Student: The target is a putative pre-16S rRNA nuclease from Verrucomicrobiota, or possibly one domain of it: MNYLGIDWGEKRIGLAFADEIGIAMPLQAAVAASKKERMRHIAEMITQRRAQELVVGYPLNMDGSIGFKAKEVDVFIEELEKRFRLPIHRVDERLSSHSVEQGLRGQKKKPTRQSGEIDSRAAALILQDFIEERSIRSGL

The starting binder is a 116-residue nanobody: QVQLVESGGGLVRTGGSLRLSCAASGSVSSIYAMKWYRQAPGLQREWIATIYGDGDVRYASSVEGRFTGSRENEETVYLYLNNLEPEDTAVYYCEVTVGTFTKVYWGQGTQVTVSS

In silico complex, binder last:
């Protein structure tokens, strides 16, 4: 199964990939200035990597409620559903290795994050957590 | 385990109105949002609305302004279908996601038929 992992943001979208080996690796983030070009970058990665399922980080509030950021991710997910018609999985970011990494890094608006490298590493952590949880549920 | 029951479908003339309901039962404590989809004959299933626990509602552009979603409580939502057109003829489905987003439940659907 080929997965594309996604860490959505307003300006940068972190990307990761995993195949049947089940090891998530970061890809070049979608950092183009326009939303349309960032979506085109995602489309190119889906085609080049033959992604079959999408895995998106879902930023719930720490109390588990749906806040503004999670609703923005929902808008993004609906656009993905319309454009690609692939299965899309949400990963709860509160209890993942991504959540620990987020706490250490602070806010994503730091200037040193302009390349999207940190965002793509976050996407890889999200994707890895998803793959490992799916493996546990199937008894593998 | 969550069970979903949609109801309120029926036959209505163009310009008419219906109220759909979706009631969830069973292990419902972890429901994040309740969604409405529809599937017309020969077409793919279409997302039409999402009703959040705080009462906020998002709509597909195809139904915005005509359909209104509301939450009765944590387990029950409504979809008010107004100014119906023949193109709104479909089976309407409710969807919920629970737990860590690993379990998705669908109802059996309720038929809406809009005659000209």
């Amino acid at each position: 199964m080929n997965y594309l992992g996604i860490d959505w943001g307003e300006k940068r979208i972190g990307l990761a990939f995993a195949d049947e080996i089940g090891i998530a690796m970061p890809l070049q983030a979608a950092v183009a200035a326009s939303k349309k070009e960032r979506m085109r970058h995602i489309a190119e990665m889906i085609t080049q990597r033959r992604a079959q399922e999408l895995v998106v980080g879902y930023p719930l509030n720490m109390d588990g409620s749906i806040g503004f950021k999670a609703k923005e991710v929902d808008v993004f997910i609906e656009e993905l559903e319309k454009r690609f018609r692939l299965p899309i999985h949400r990963v709860d970011e509160r209890l993942s290795s991504h959540s620990v990494e987020q706490g250490l890094r602070g806010q994503k608006k730091k200037p040193t994050r302009q390349s999207g490298e940190i965002d793509s590493r976050a996407a890889a952590l999200i994707l890895q957590d998803f793959i490992e949880e799916r493996s546990i549920r199937s008894g593998l | 385990q969550v069970q979903l029951v949609e109801s309120g479908g029926g036959l209505v003339r163009t310009g008419g109105s219906l109220r759909l309901s979706c009631a969830a039962s069973g292990s419902v404590s972890s429901i994040y949002a309740m969604k409405w989809y529809r599937q017309a004959p020969g077409l793919q299933r279409e997302w039409i609305a999402t009703i959040y626990g705080d009462g906020d509602v998002r709509y597909a552009s195809s139904v915005e302004g005509r359909f209104t979603g509301s939450r009765e409580n944590e387990e029950t939502v409504y979809l008010y279908l107004n100014n119906l057109e023949p193109e709104d003829t479909a089976v309407y489905y409710c969807e919920v996601t629970v737990g860590t987003f690993t379990k998705v439940y669908w109802g059996q659907g309720t038929q809406v038929t809009v005659s000209s």

Where do they meet?

Tutor: Numbering each chain sequentially, without an antibody scheme, the target site spans strand residues Tyr58 and Arg90 to Asp92, loop residues such as Leu60 and Ile66, and charged helix residues including Lys71, Asp74, Glu78 and Arg137. All three binder CDR loops take part, along with some framework. The structures and binding outcomes are all computed, with no experiments behind them.

Student: If the binder's Y52R variant were built, would it bind better than the starting design?

Tutor: Probably not; it is predicted to fall short. Tyr52 in CDR2 rests against the target's Ile66 and Lys71 and hydrogen-bonds to Asp74. With arginine, no reliable binding arrangement emerges. Losing the ring and putting a positive charge near Lys71 may both hurt.

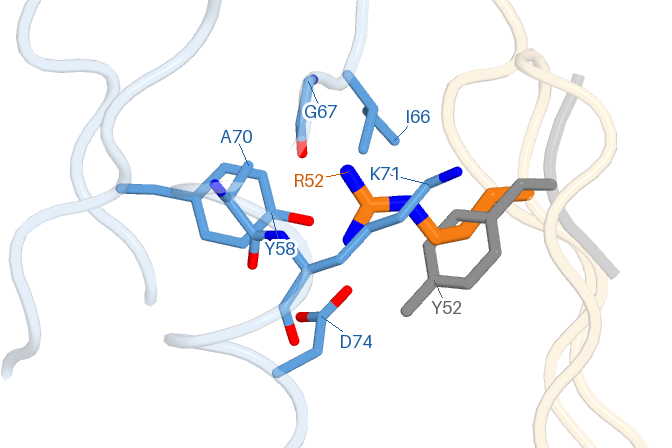
Y52R is overlaid on the earlier pose near target Ile66, Lys71 and Asp74, with the old side chain gray, the new one orange and target residues blue. Each close-up shows one of several predicted models, with close polar atoms joined by dashes; only those that persist from model to model count as bonds in the text.

Student: Does T102L enhance binding?

Tutor: Yes, predicted binding improves, making this the running best. Thr102 in CDR3 hydrogen-bonds to the target's Arg137, whereas leucine nestles against Tyr58, Arg90, Val91 and Asp92. The binder's Phe101 meanwhile leaves target Tyr58, Leu60 and Arg90 for Glu133. Leucine plausibly suits the nonpolar surface of these strands, to which even charged residues contribute their carbon stems.

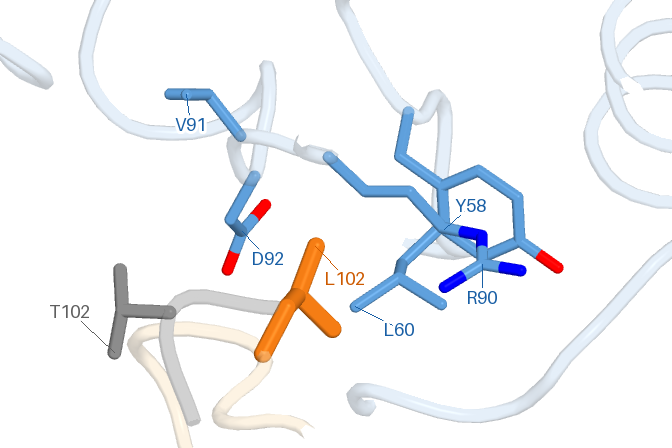
T102L is shown near target Tyr58, Arg90, Val91 and Asp92, with the old binder overlaid on the new pose.

Student: With Leu102 in place, would Y52R be worth adopting?

Tutor: No, predicted binding declines sharply. Tyr52 still meets the target's Ile66, Lys71 and Asp74 in the running best, and the arginine variant again cannot be placed with confidence. The CDR3 change apparently does not make this tyrosine dispensable.

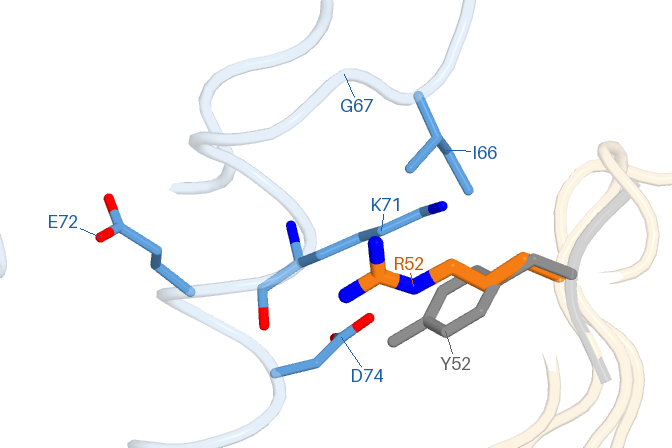
Y52R is overlaid on the earlier pose beside target Ile66, Lys71 and Asp74.

Student: How does T97I affect affinity?

Tutor: Predicted affinity increases, and the swap joins T102L in the running best. Thr97 in CDR3 hydrogen-bonds to the target's Arg90, while isoleucine only grazes it. Elsewhere, binder Lys35 gains a salt bridge to target Glu78, and binder Tyr52 settles against target Asp74. The benefit may be indirect, since the local contact hardly explains it.

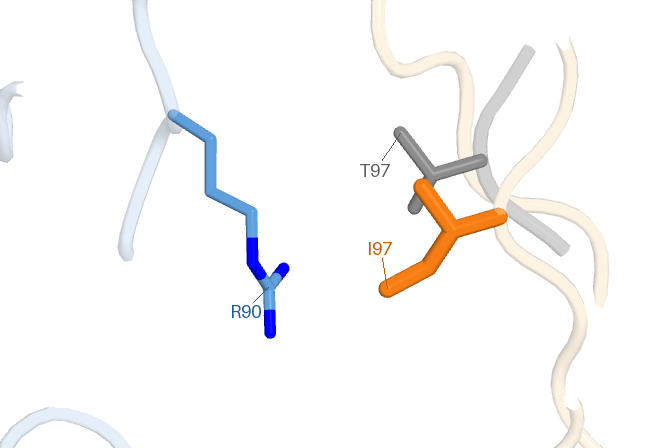
T97I is shown beside target Arg90.

Student: Assuming K103D were built, would it beat the running best?

Tutor: Most likely, yes, by a wide predicted margin. Lys103 in CDR3 has no stable partner on the target, but aspartate forms a salt bridge with the target's Arg137. Reversing the charge probably turns an unfavorable neighbor into an attractive one. Binder Tyr52 loses its new packing against target Asp74, evidently an affordable price. The running best now carries T97I, T102L and K103D.

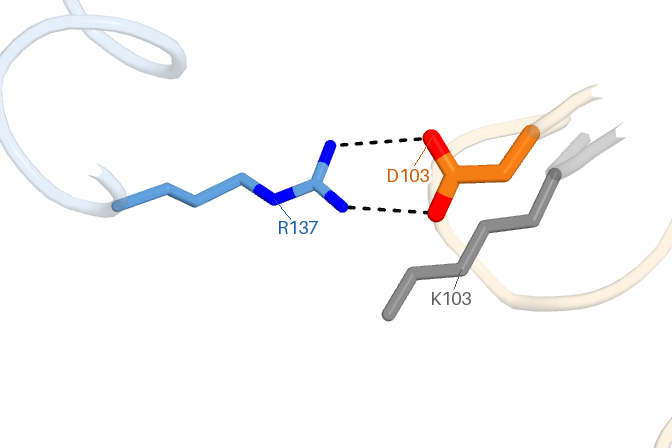
K103D is shown beside target Arg137.

Student: Is binding enhanced by Y52V?

Tutor: No, it is predicted to be greatly diminished, and the variant finds no convincing placement. Valine is probably too short to reproduce tyrosine's fit against the target's Ile66 and Lys71, and its side chain cannot hydrogen-bond to Asp74. Since valine is neutral, added positive charge cannot be the only way to spoil this position.

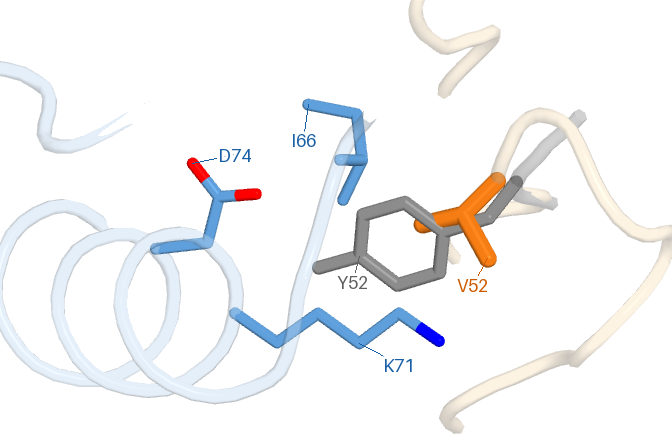
Y52V is overlaid on the earlier pose near target Ile66, Lys71 and Asp74.

Student: Would R58S be worth keeping?

Tutor: No, modelled binding drops steeply. Arg58 in CDR2 starts out against the target's Asp74 and Val75, but in the running best it forms a salt bridge with Glu78. Serine, short and uncharged, makes no lasting contact, and binder Gln44 also loses a hydrogen bond to the backbone of target Glu81. This acidic helix seems to reward a long, positive side chain.

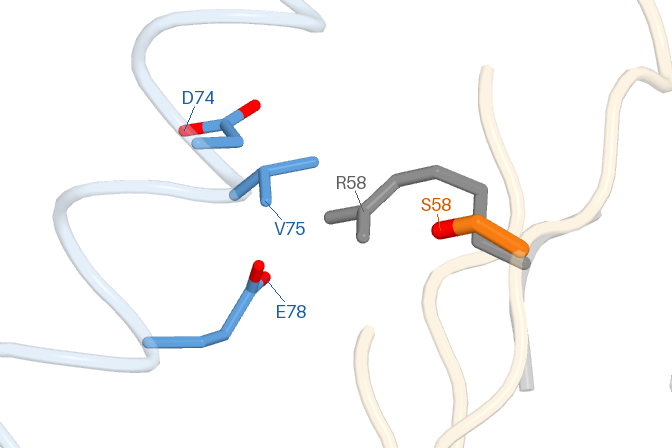
R58S is shown with target Asp74, Val75 and Glu78.

Student: What does Y32L do to affinity?

Tutor: Nothing discernible in the prediction, so Tyr32 stays. Either side chain at this CDR1 position lies against the target's Leu60 and Ile66, suggesting that nonpolar contact matters more here than the ring or hydroxyl. The variant loses the bridge from binder Lys35 to target Glu78 and the bond from binder Gln44 to target Lys82's backbone, with no apparent net cost.

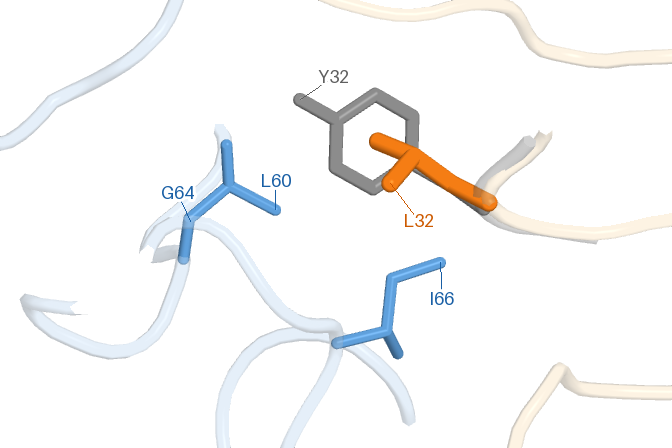
Y32L is shown with target Leu60, Gly64 and Ile66.

Student: Would a V98R variant outdo the running best?

Tutor: Probably not; it is expected to bind less well. Neither valine nor arginine at this CDR3 position touches the target consistently. Binder Gln44 loses its bond to target Lys82's backbone, but a like-charge encounter between binder Glu95 and target Glu81 also disappears. The contacts leave this decline unexplained.

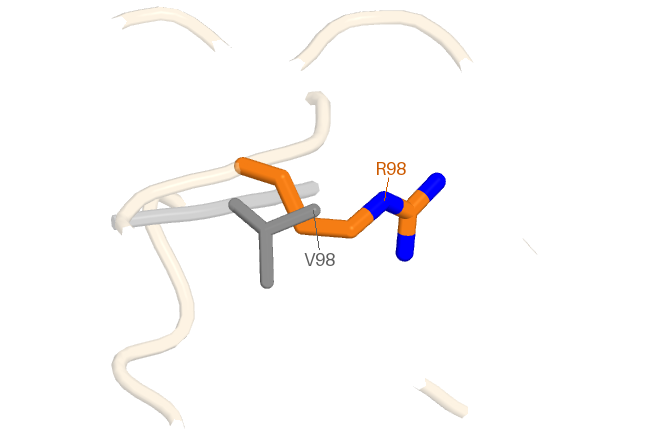
V98R is shown with no target residue near enough to draw.

Student: Does L102Q strengthen binding?

Tutor: No, computed binding is much weaker. Glutamine still reaches the target's Tyr58 and Arg90 but gives up leucine's contacts with Val91 and Asp92. In the binder's framework, Gln44 and Trp47 lose hydrogen bonds too. A polar amide seems a poor substitute for a branched hydrocarbon on this patch, despite their similar size.

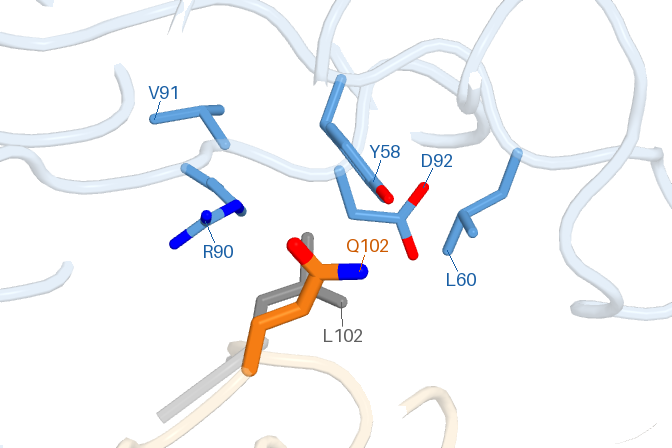
L102Q is shown among target Tyr58, Arg90, Val91 and Asp92.

Student: If Y52H were adopted, would it earn its place?

Tutor: No, predicted binding falls a long way. Yet histidine, like tyrosine, lies against the target's Ile66 and Lys71 and hydrogen-bonds to Asp74. Only the bond from binder Gln44 to target Glu81's backbone goes, so the contacts don't account for so large a drop. Taken with arginine and valine, this suggests that tyrosine's particular size and shape matter.

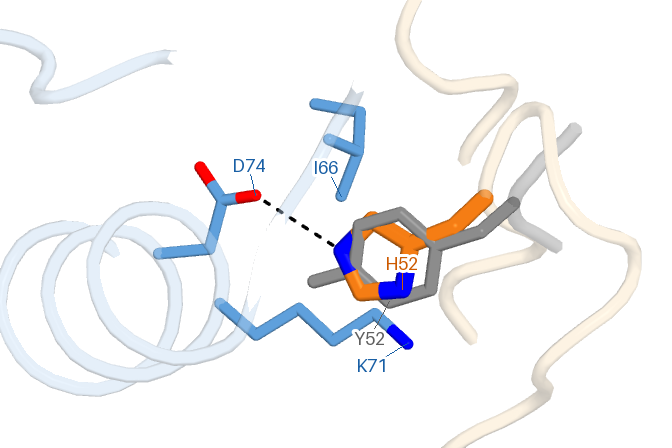
Y52H is shown with target Ile66, Lys71 and Asp74.

Student: How would you judge the effect of T50G on affinity?

Tutor: Modelled affinity decreases greatly. Thr50 in CDR2 hydrogen-bonds to the target's Glu78, and glycine has no side chain to do so. Binder Trp47 also loses its bond to Glu78, binder Tyr37 switches from target Glu81 to Glu78, and binder Lys35 gains a bridge to target Asp74. These new contacts apparently cannot replace the original network, and glycine may also loosen the backbone.

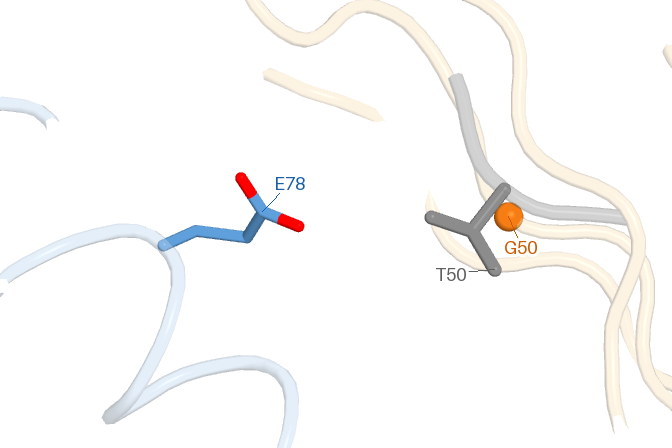
T50G is shown beside target Glu78.

Student: Suppose D103H were built. Would it beat the running best?

Tutor: Probably not; it is predicted to fall far short. Histidine still touches the target's Arg137, but being mostly neutral, it does not keep aspartate's salt bridge. Among other shifts, binder Phe101 loses its contact with that arginine. Touching Arg137 seems no substitute for pairing with its charge.

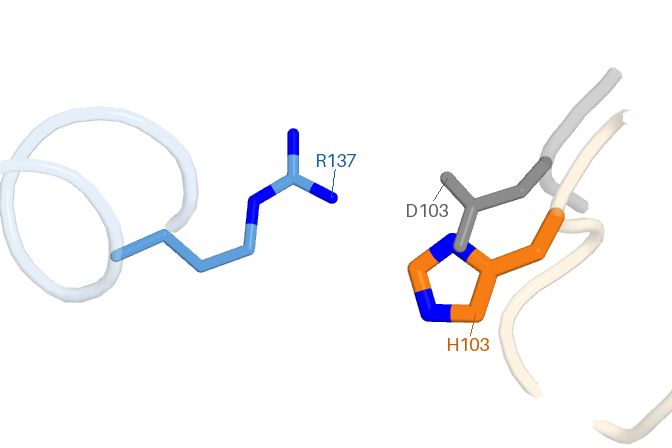
D103H is shown beside target Arg137.

Student: Is binding improved by L102T, which restores the starting residue?

Tutor: No, it is heavily reduced in the prediction. Threonine touches the target's Arg90 and hydrogen-bonds to its backbone, but leucine's contacts with Tyr58, Val91 and Asp92 vanish. Binder Tyr37 and Gln44 also lose contacts around target Glu81. As with glutamine, a polar side chain covers less of the strand patch, and the added hydrogen bond does not appear to compensate.

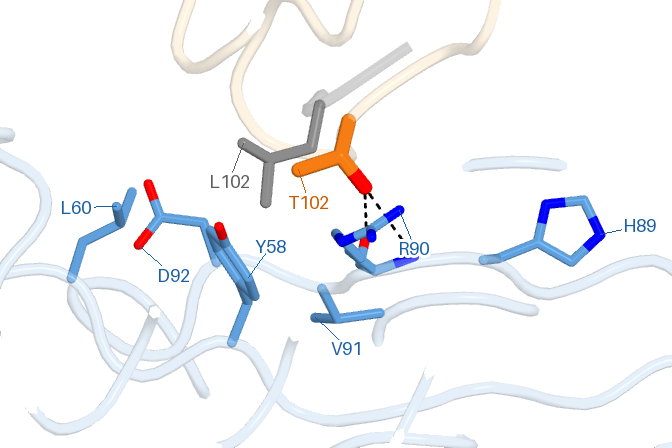
L102T is shown among target Tyr58, Arg90, Val91 and Asp92.

Student: Would D103S be a swap to keep?

Tutor: No, predicted binding declines, though less severely than with histidine. Aspartate's salt bridge to the target's Arg137 goes, and serine finds no regular partner. Both replacements point to the value of the negative charge, with histidine's bulk perhaps adding a further penalty.

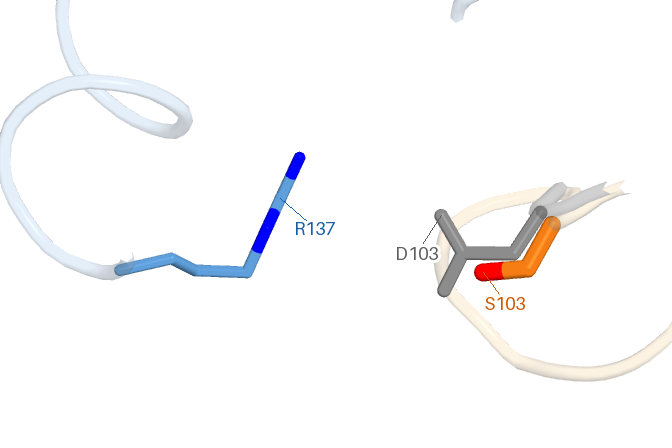
D103S is shown beside target Arg137.

Student: Which design comes out best overall?

Tutor: The one carrying T97I, T102L and K103D, which has a confidently modelled interface and is predicted to bind far better than the start: QVQLVESGGGLVRTGGSLRLSCAASGSVSSIYAMKWYRQAPGLQREWIATIYGDGDVRYASSVEGRFTGSRENEETVYLYLNNLEPEDTAVYYCEVIVGTFLDVYWGQGTQVTVSS

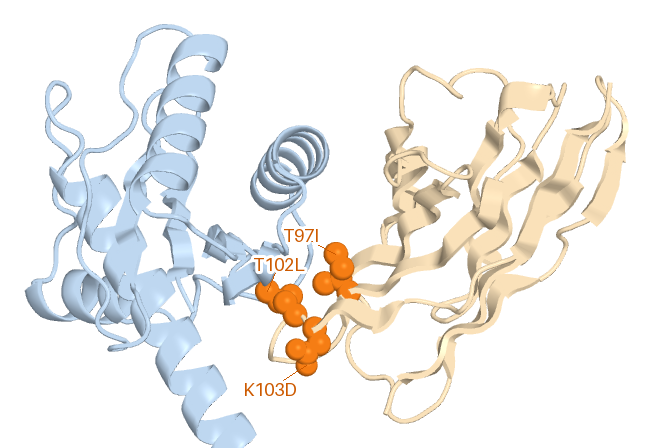
The whole final complex shows the target in pale blue and the binder in pale orange, with side chains that differ from the start as orange spheres.

Student: So what does this target want from a binder?

Tutor: In CDR3, the predictions favor nonpolar Leu102 against the target's Tyr58 and Arg90 to Asp92, negative Asp103 opposite target Arg137, and isoleucine over threonine at 97, beside target Arg90. In CDR2, they favor Tyr52 across target Ile66, Lys71 and Asp74, with the hydroxyl of Thr50 and the positive charge of Arg58 both serving target Glu78. Binder Asp54 and Asp56 pair with target Lys71, though no swap tests them, and binder position 32 accepts either tyrosine or leucine.

The predictions argue against polar replacements for the binder's Leu102, removing the charge at 103, trimming Thr50 or Arg58, and putting arginine at 98. They also disfavor every replacement tried for Tyr52, even one that keeps the same contacts.